The target was a bacterial BON domain-containing protein.

Target sequence: MVVGGAAGGGYYVGKDQRSVGQISDDTAITARINSHYLRDPDIKSRDIDVDTYQGVVTLHGTVPSTQALGRAIAIAKATKGVKQVVSKLSVAPGQ

Starting minibinder sequence: SNDDDVEKLVKLSKKIIAVLSAKPPSDESLIEALEGIIRFVDIVEDVDDEDIKRIGEEKIVEFNKLLDIYMKELKEAEKEKQ

Predicted complex (target, then binder):
Amino acid sequence: MVVGGAAGGGYYVGKDQRSVGQISDDTAITARINSHYLRDPDIKSRDIDVDTYQGVVTLHGTVPSTQALGRAIAIAKATKGVKQVVSKLSVAPGQ
Amino acid sequence: SNDDDVEKLVKLSKKIIAVLSAKPPSDESLIEALEGIIRFVDIVEDVDDEDIKRIGEEKIVEFNKLLDIYMKELKEAEKEKQ
């Protein structure tokens, strides 16, 4: 929703409904997942965008294999505070 | 104790901001910042004082904004290398 955007005056699509504490929790989840992806030799973290909202993690982007897809989802699901993982990842072999 | 927690939070906050402000951005610095933020959050979760906890949570929101900028810079630096 309001992730990484500069203030532009007026509301973005869907005003962020989260308290400071919820934003803090979601930030920690995103940080934990990205830290794991950055350390994983088979995942290129820059090809995955991790968006966390109220404990629901949405993964966007590409991975090089179905094995990498499964691992990326498993890492997110195992991360402290995650309530649900929605995968929008696709497999793009060869990069 | 709360005094030890505040000291750790201040030290971590300074380190996280310093790392995220340094140029050029790098994967190693991003990992360092992410791990610092994770430790910061863990301390805030254990704090009993509600005012300290709120201040810590507001700081984490600030870290999220800095991270977003930093990660965009990393993506742009990678594109220029290609």
């Amino acid at each position: 929703m309001v992730v990484g955007g500069a203030a532009g005056g007026g509301y973005y699509v869907g005003k962020d409904q989260r308290s400071v504490g919820q934003i803090s929790d979601d930030t920690a989840i995103t940080a934990r997942i990205n830290s794991h992806y950055l350390r994983d030799p088979d995942i290129k973290s820059r090809d995955i965008d991790v968006d966390t909202y109220q404990g629901v993690v949405t993964l966007h982007g590409t991975v090089p294999s179905t094995q990498a897809l499964g691992r990326a989802i498993a890492i997110a699901k195992a991360t402290k505070g995650v309530k649900q993982v929605v995968s929008k990842l696709s497999v793009a072999p060869g990069q | 104790s709360n005094d030890d927690d505040v000291e750790k939070l201040v030290k971590l906050s300074k380190k996280i901001i310093a790392v995220l402000s340094a140029k050029p951005p790098s994967d190693e610095s991003l990992i360092e910042a992410l791990e610092g933020i994770i430790r910061f959050v863990d301390i805030v979760e254990d704090v009993d004082d509600e005012d300290i906890k709120r201040i810590g949570e507001e700081k984490i929101v600030e870290f999220n904004k800095l991270l977003d900028i930093y990660m965009k810079e990393l993506k742009e630096a990678e594109k220029e290398k290609q």

All structures and binding outcomes described here were computed, not measured.

The first round put leucine in place of Ile60, arginine in place of Asn64 and glycine in place of Glu78, all on the binder's third helix. Predicted affinity fell sharply. Leu60 kept the target's Ser24 but lost Thr27, while Arg64 paired with the target's Asp51 at the price of approaching its like-charged Arg18. Gly78 gave up a salt bridge to the target's Arg46. Any of these could have contributed, and the starting design remained the baseline.

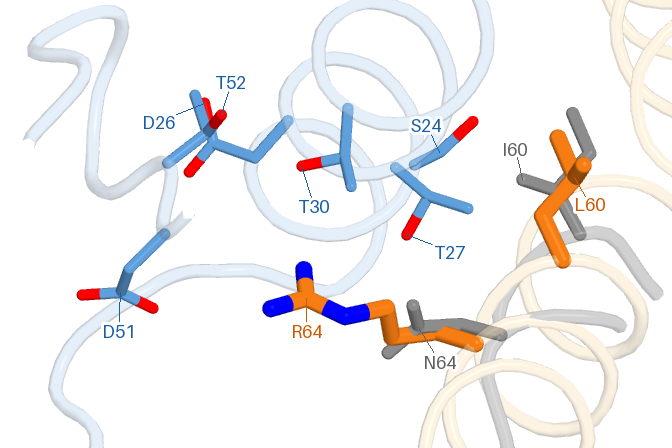
Arginine in place of Asn64 and leucine in place of Ile60 near the target's Ser24, Thr27 and Asp51, with old side chains gray, new ones orange and target residues blue. These views use one predicted model apiece and draw its polar contacts as dashes; some don't hold up in repeat predictions, and the text doesn't count them.

With glutamine in place of Asp42 on the second helix, and again glycine in place of Glu78, predicted affinity fell. The two acids had formed salt bridges with the target's Arg32 and Arg46, respectively, and neither replacement held its partner. Leaving these arginines unpaired was the likely cost.

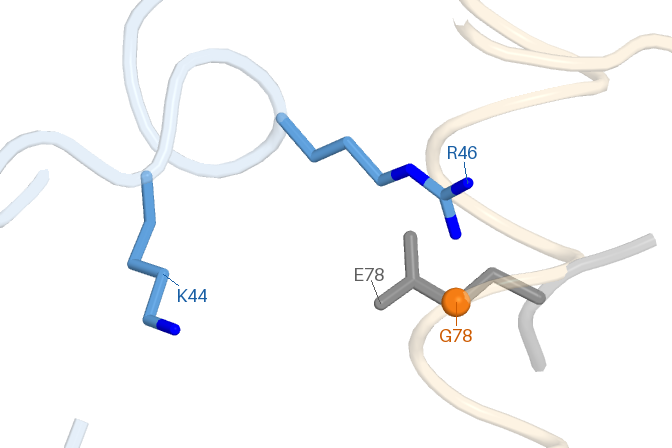
Glycine in place of Glu78, with the target's Lys44 and Arg46.

Round three combined leucine in place of Asp27 with glutamate in place of Lys72, and predicted affinity dropped steeply. Asp27, on the second helix, had also paired with the target's Arg46, whereas Lys72 had no stable partner. The variant could not be placed reliably on the target, so there were no new contacts to explain the result.

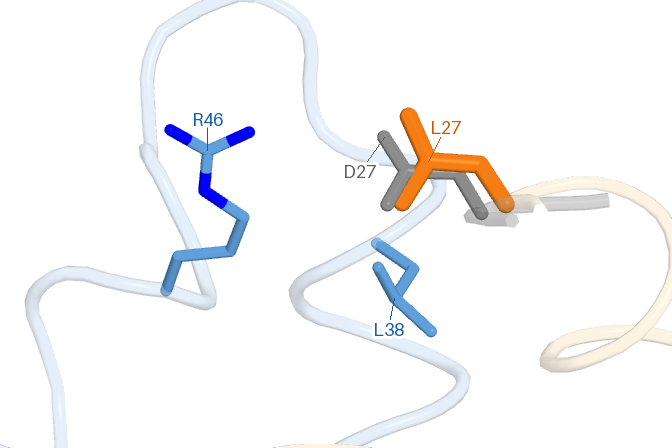
Leucine in place of Asp27, with the target's Leu38 and Arg46.

Valine in place of Asp27, arginine in place of Glu35 and phenylalanine in place of Leu74 left predicted affinity about level. Val27 lost the bridge to the target's Arg46, and Arg35 turned an attraction to the target's Arg39 into a meeting of like charges. Phe74, however, settled against the target's Leu38, and the binder's Ile31 reached Arg39. New packing may have offset the poorer charge pairing. The baseline was retained.

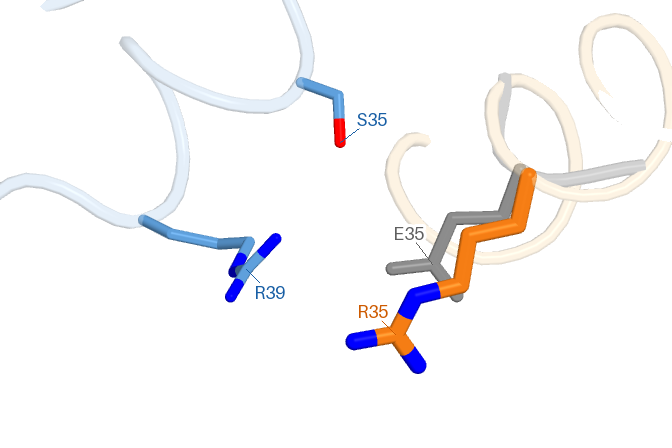
Arginine in place of Glu35, with the target's Ser35 and Arg39.

Next came arginine in place of Met71 and aspartate in place of Glu78, both on the third helix. Predicted affinity rose. Met71 had only grazed the target's Asn34, but Arg71 hydrogen-bonded to the target's Ser45 side chain and the backbone of Ser45 and Ile48. The shorter Asp78 preserved the bridge to the target's Arg46. Arginine's reach and hydrogen-bond donors offered a plausible explanation, although neither substitution was tested alone. This variant became the baseline.

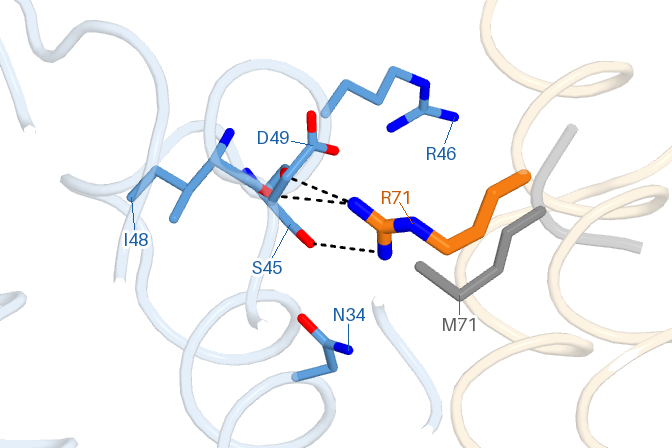
Arginine in place of Met71, with the target's Asn34, Ser45, Ile48 and Asp49.

A large fall in predicted affinity followed valine in place of Leu34 and leucine in place of Ile37, on the second helix. Leu34 had rested against Ala31, Asn34 and Ser35 of a target helix, and the shorter valine no longer reached Asn34. Position 37 stayed marginal with either residue. Other second-helix contacts with the target's Leu38, Arg39 and Ser24 also disappeared, suggesting a looser fit.

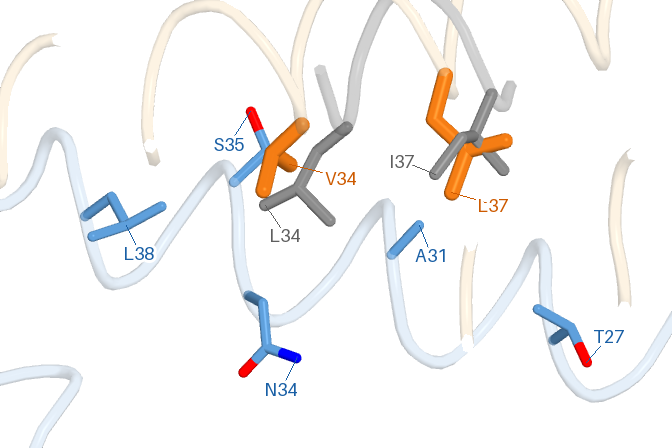
Valine in place of Leu34 and leucine in place of Ile37, with the target's Thr27, Ala31, Asn34 and Ser35.

The seventh round introduced isoleucine in place of Leu34, leucine in place of Asn64 and tryptophan in place of Asp78. Again, predicted affinity fell a long way. Ile34 kept leucine's partners, but Leu64 traded a hydrogen bond to the target's Thr27 for nonpolar contact, and Trp78 lay against the target's Leu38 and Arg46 without a salt bridge. The binder also shifted on the target. The added hydrophobic surface apparently did not repay the lost polar pairing, though branching near the backbone at position 34 may also have mattered.

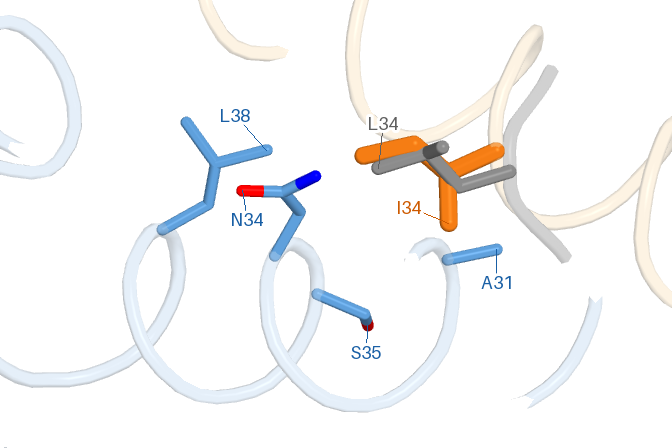
Isoleucine in place of Leu34, with the target's Ala31, Asn34, Ser35 and Leu38.

When the second helix received leucine in place of Ile31 and glutamine in place of Glu45, predicted affinity rose. Leu31 retained the target's Leu38 and Arg39 and added Ser35. Glu45 had sat close to the target's Asp25, acid beside acid, and the neutral Gln45 hydrogen-bonded to it instead. Both fuller packing and relief of repulsion probably helped, and the pair was carried into a new baseline.

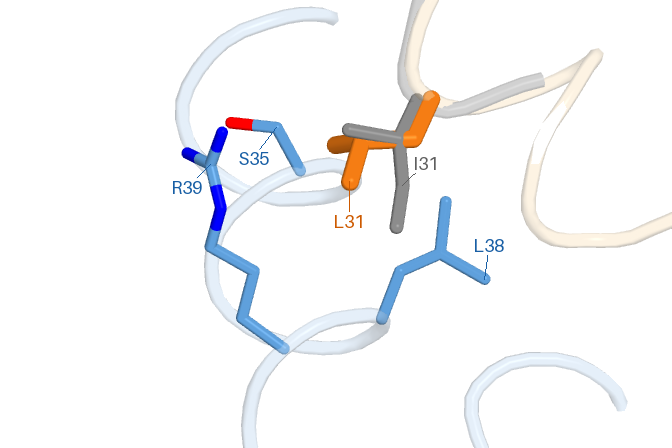
Leucine in place of Ile31, with the target's Ser35, Leu38 and Arg39.

Leucine in place of Gln45, together with asparagine in place of Asp78, scarcely moved predicted affinity. Leu45 leaned on the target's Asp25 without a hydrogen bond, and Asn78 hydrogen-bonded to the target's Arg46 in lieu of a salt bridge. The binder's Arg71 also paired with the target's Asp49. It seemed that avoiding a negative charge mattered most at position 45, and that a polar amide could serve at 78. Neither substitution was kept.

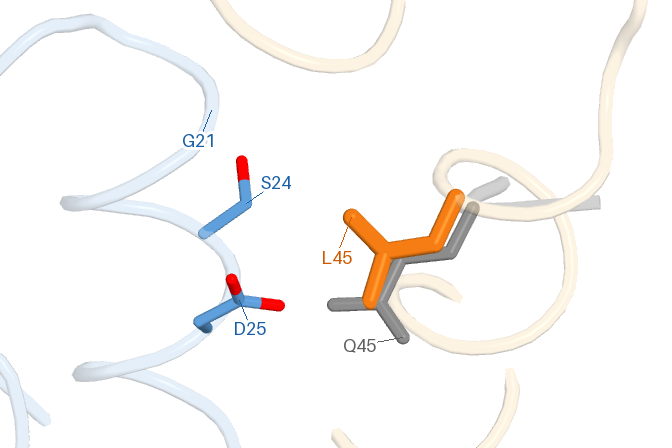
Leucine in place of Gln45, with the target's Gly21, Ser24 and Asp25.

Round ten brought proline in place of Leu31, aspartate in place of Glu57 and lysine in place of Arg71, and predicted affinity fell heavily. Pro31 held only the target's Leu38, and proline, lacking a backbone amide hydrogen, tends to disturb helices. Lys71 kept the charge but lost arginine's bonds to the target backbone at Ser45 and Ile48. A new hydrogen bond from Asp57 to the target's Ser24 was apparently insufficient compensation.

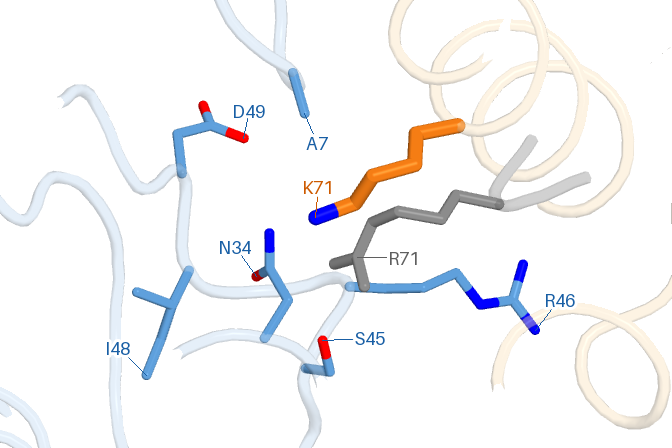
Lysine in place of Arg71, with the target's Asn34, Ser45, Ile48 and Asp49.

Methionine in place of Leu31 and threonine in place of Val41 produced a steep fall in predicted affinity. Met31 touched the same target residues as leucine had, whereas Thr41 largely withdrew from the target's Ser24 and Ala28. Threonine resembles valine in shape, but its hydroxyl may have suited this small packing site poorly. Methionine's flexibility could also have carried a cost.

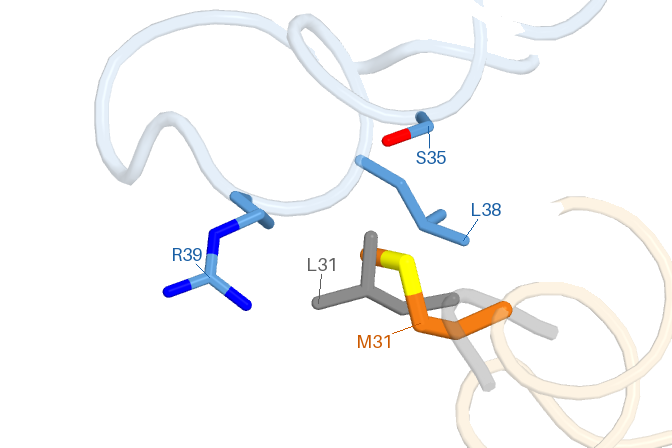
Methionine in place of Leu31, with the target's Ser35, Leu38 and Arg39.

Methionine in place of Leu31 was then paired with glutamate in place of Lys75, and predicted affinity was again far below the baseline. This time Met31 lost the target's Ser35. Reversing the charge at position 75, on the third helix, removed a salt bridge to the target's Asp49 and contact with its Arg46. That was a plausible cause, but methionine, common to both rounds, could not be excluded.

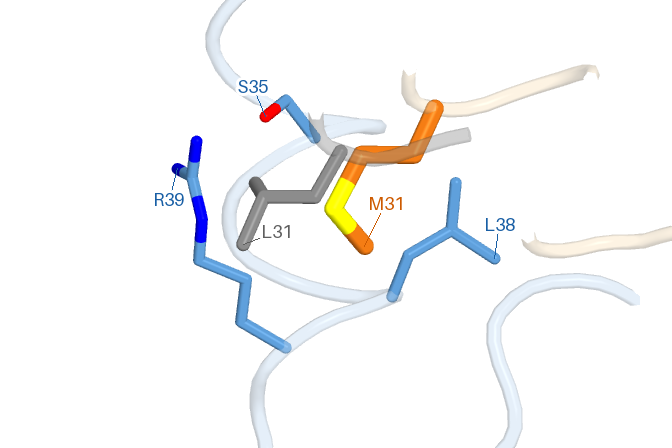
Methionine in place of Leu31, shown against the target's Ser35, Leu38 and Arg39.

With arginine in place of Ile17 on the first helix and asparagine in place of Lys81 near the C-terminus, predicted affinity held roughly steady. Neither position engaged the target consistently before or after, which probably explained the indifference. The baseline stood.

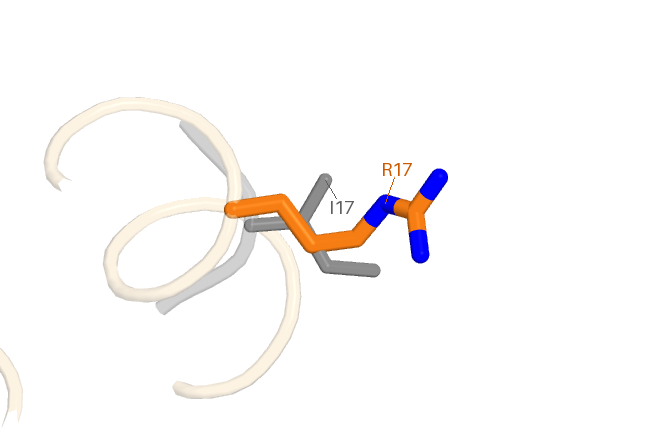
Arginine in place of Ile17, with no target residue near enough to be drawn.

Round fourteen used glutamate in place of Asp42, glutamine in place of Glu57 and valine in place of Ile60. Predicted affinity rose. The longer Glu42 maintained the bridge to the target's Arg32, and the smaller Val60 still met the target's Ser24 and Thr27. Gln57 extended its contact from the target's Val20 to Gly21 and Ser24, perhaps because a neutral amide lay more comfortably on this uncharged patch. The binder's Asn64 also engaged the target loop at Ala6 and Ala7, while Arg71 let go of the backbone at Ser45 and Ile48. The individual contributions could not be separated, and all three substitutions entered the baseline.

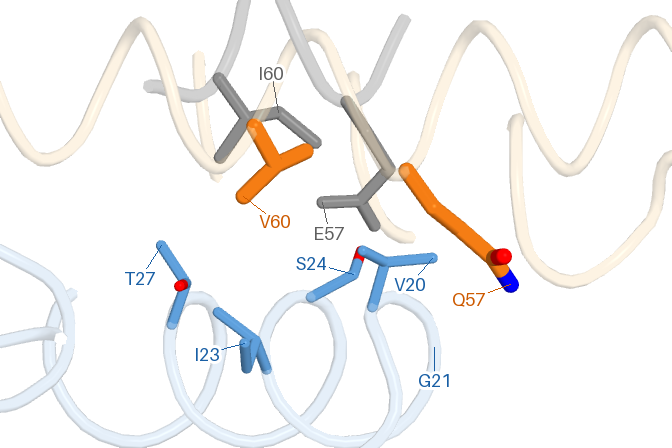
Glutamine in place of Glu57 and valine in place of Ile60, with the target's Val20, Gly21, Ser24 and Thr27.

Isoleucine in place of Glu62 and threonine in place of Asp68, both on the third helix, made little difference to predicted affinity. Position 62 stayed clear of the target. Thr68 picked up the target's Ala6 as the binder's Asn64 lost it, apparently an even exchange, and the variant was not adopted.

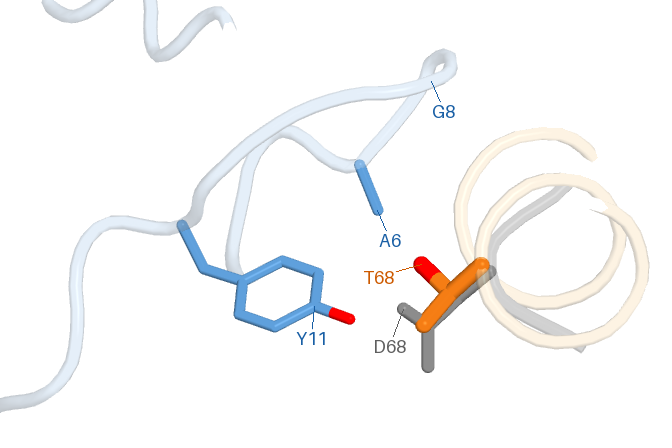
Threonine in place of Asp68, with the target's Ala6, Gly8 and Tyr11.

After isoleucine was put in place of Arg54 and lysine in place of Val60, predicted affinity fell. Ile54 lacked arginine's contact with the target's Val20. Lys60 formed a salt bridge with the target's Asp25 but left Ser24, and the binder's Gln57 lost its hold on the target's Val20, Gly21 and Ser24. The new ion pair seemed worth less than the packing surrendered along this part of the third helix.

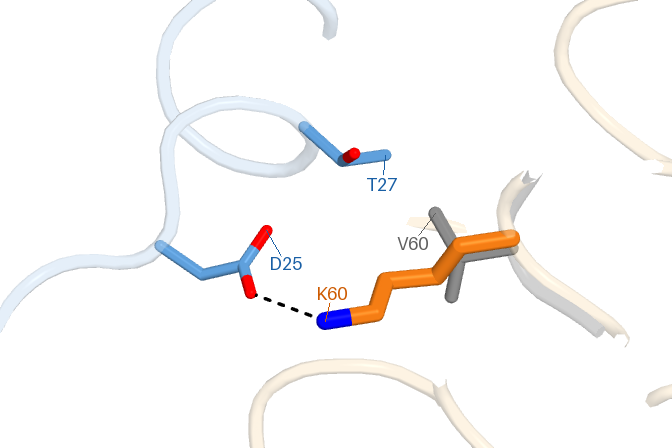
Lysine in place of Val60, with the old binder laid onto the new pose, beside the target's Asp25 and Thr27.

Tyrosine in place of Ile38, histidine in place of Glu42 and phenylalanine in place of Arg54 led to a large drop in predicted affinity. The original residues had met the target at Ala31 and Arg32, at Arg32, and at Val20, respectively. No dependable arrangement of the complex emerged, so crowding by tyrosine and loss of the acid facing Arg32 remained conjectures.

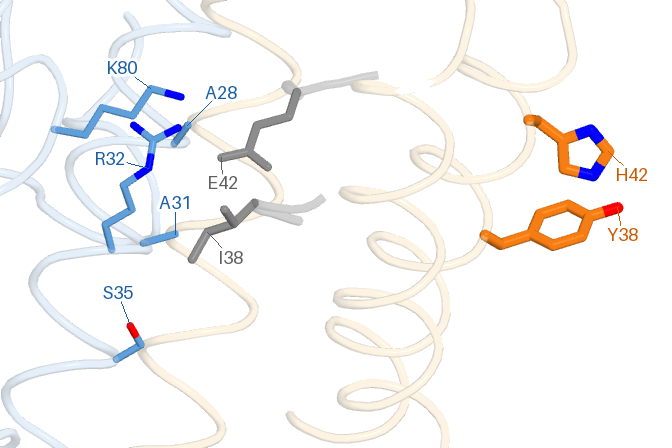
Tyrosine in place of Ile38 and histidine in place of Glu42, with the variant laid onto the earlier design's pose, near the target's Ala28, Ala31 and Arg32.

In round eighteen, glutamine in place of Asn64 and leucine in place of Arg71 left predicted affinity essentially unchanged. Gln64 lost asparagine's hydrogen bonds to the target's Thr27 and the backbone of Ala7. Leu71 abandoned the target's Gly8 and Asp49, while the binder's Val61 gained the target's Ile23. The contacts did not explain why these losses cost so little, and the baseline stayed.

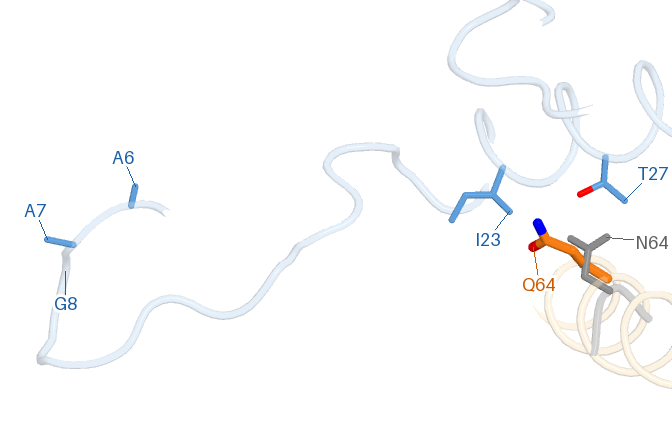
Glutamine in place of Asn64, with the target's Ala6, Ala7, Ile23 and Thr27.

Lysine in place of Asn64, again with leucine in place of Arg71, likewise gave about the same predicted affinity as the baseline. Lys64 merely brushed the target's Ile23 and Thr27, Leu71 brushed its Asn34, and the binder's Val61 again met the target's Ile23. The polar contacts of Asn64 and Arg71 therefore appeared dispensable in this background.

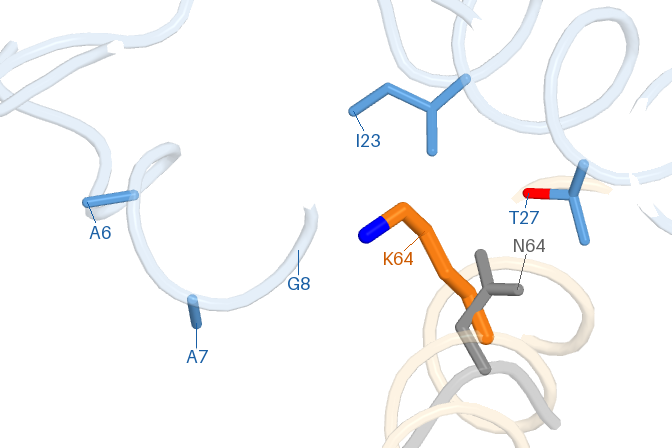
Lysine in place of Asn64, with the target's Ala6, Ala7, Ile23 and Thr27.

The best design overall came from round fourteen. It carried Leu31, Glu42, Gln45, Gln57, Val60, Arg71 and Asp78, had a confidently modelled interface, and stood far above the starting design in predicted affinity.

Final sequence: SNDDDVEKLVKLSKKIIAVLSAKPPSDESLLEALEGIIRFVEIVQDVDDEDIKRIGQEKVVEFNKLLDIYRKELKEADKEKQ

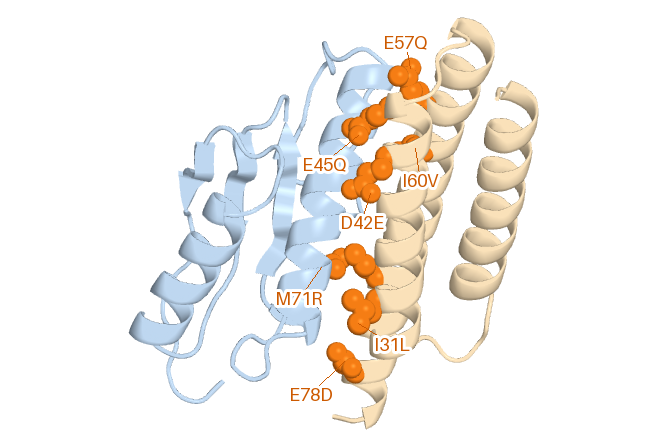
The whole final complex, with the target pale blue, the binder pale orange and side chains that differ from the start as orange spheres.

Although substitutions were always tested in groups, the predictions favored a consistent pattern. On the binder's second helix, Leu30, Leu31, Leu34, Ile38 and Val41 formed an aliphatic strip along the target helix from Ala28 to Arg39. Leucine was preferred at 31 and 34, and variants with proline or methionine at 31, valine or isoleucine at 34, tyrosine at 38 or threonine at 41 all had much lower predicted affinity. On the third helix, Arg54, Gln57 and a compact Val60 covered the target surface from Val20 to Thr27, where leucine or lysine at 60 accompanied lost packing.

Around this core, the predictions favored an acid at binder position 42 for the target's Arg32, lysine at 75 for its Asp49, and a neutral residue at 45 beside its Asp25. The target's Arg46 was best met by aspartate or asparagine at 78, and glycine and tryptophan there appeared only in designs predicted to bind more weakly. The salt bridges from binder positions 27 and 35, like the polar contacts from 64 and 71, proved replaceable in some combinations. The modelled target thus favored a close aliphatic fit bordered by compatible charges, with little reward for new contacts gained at the expense of that fit.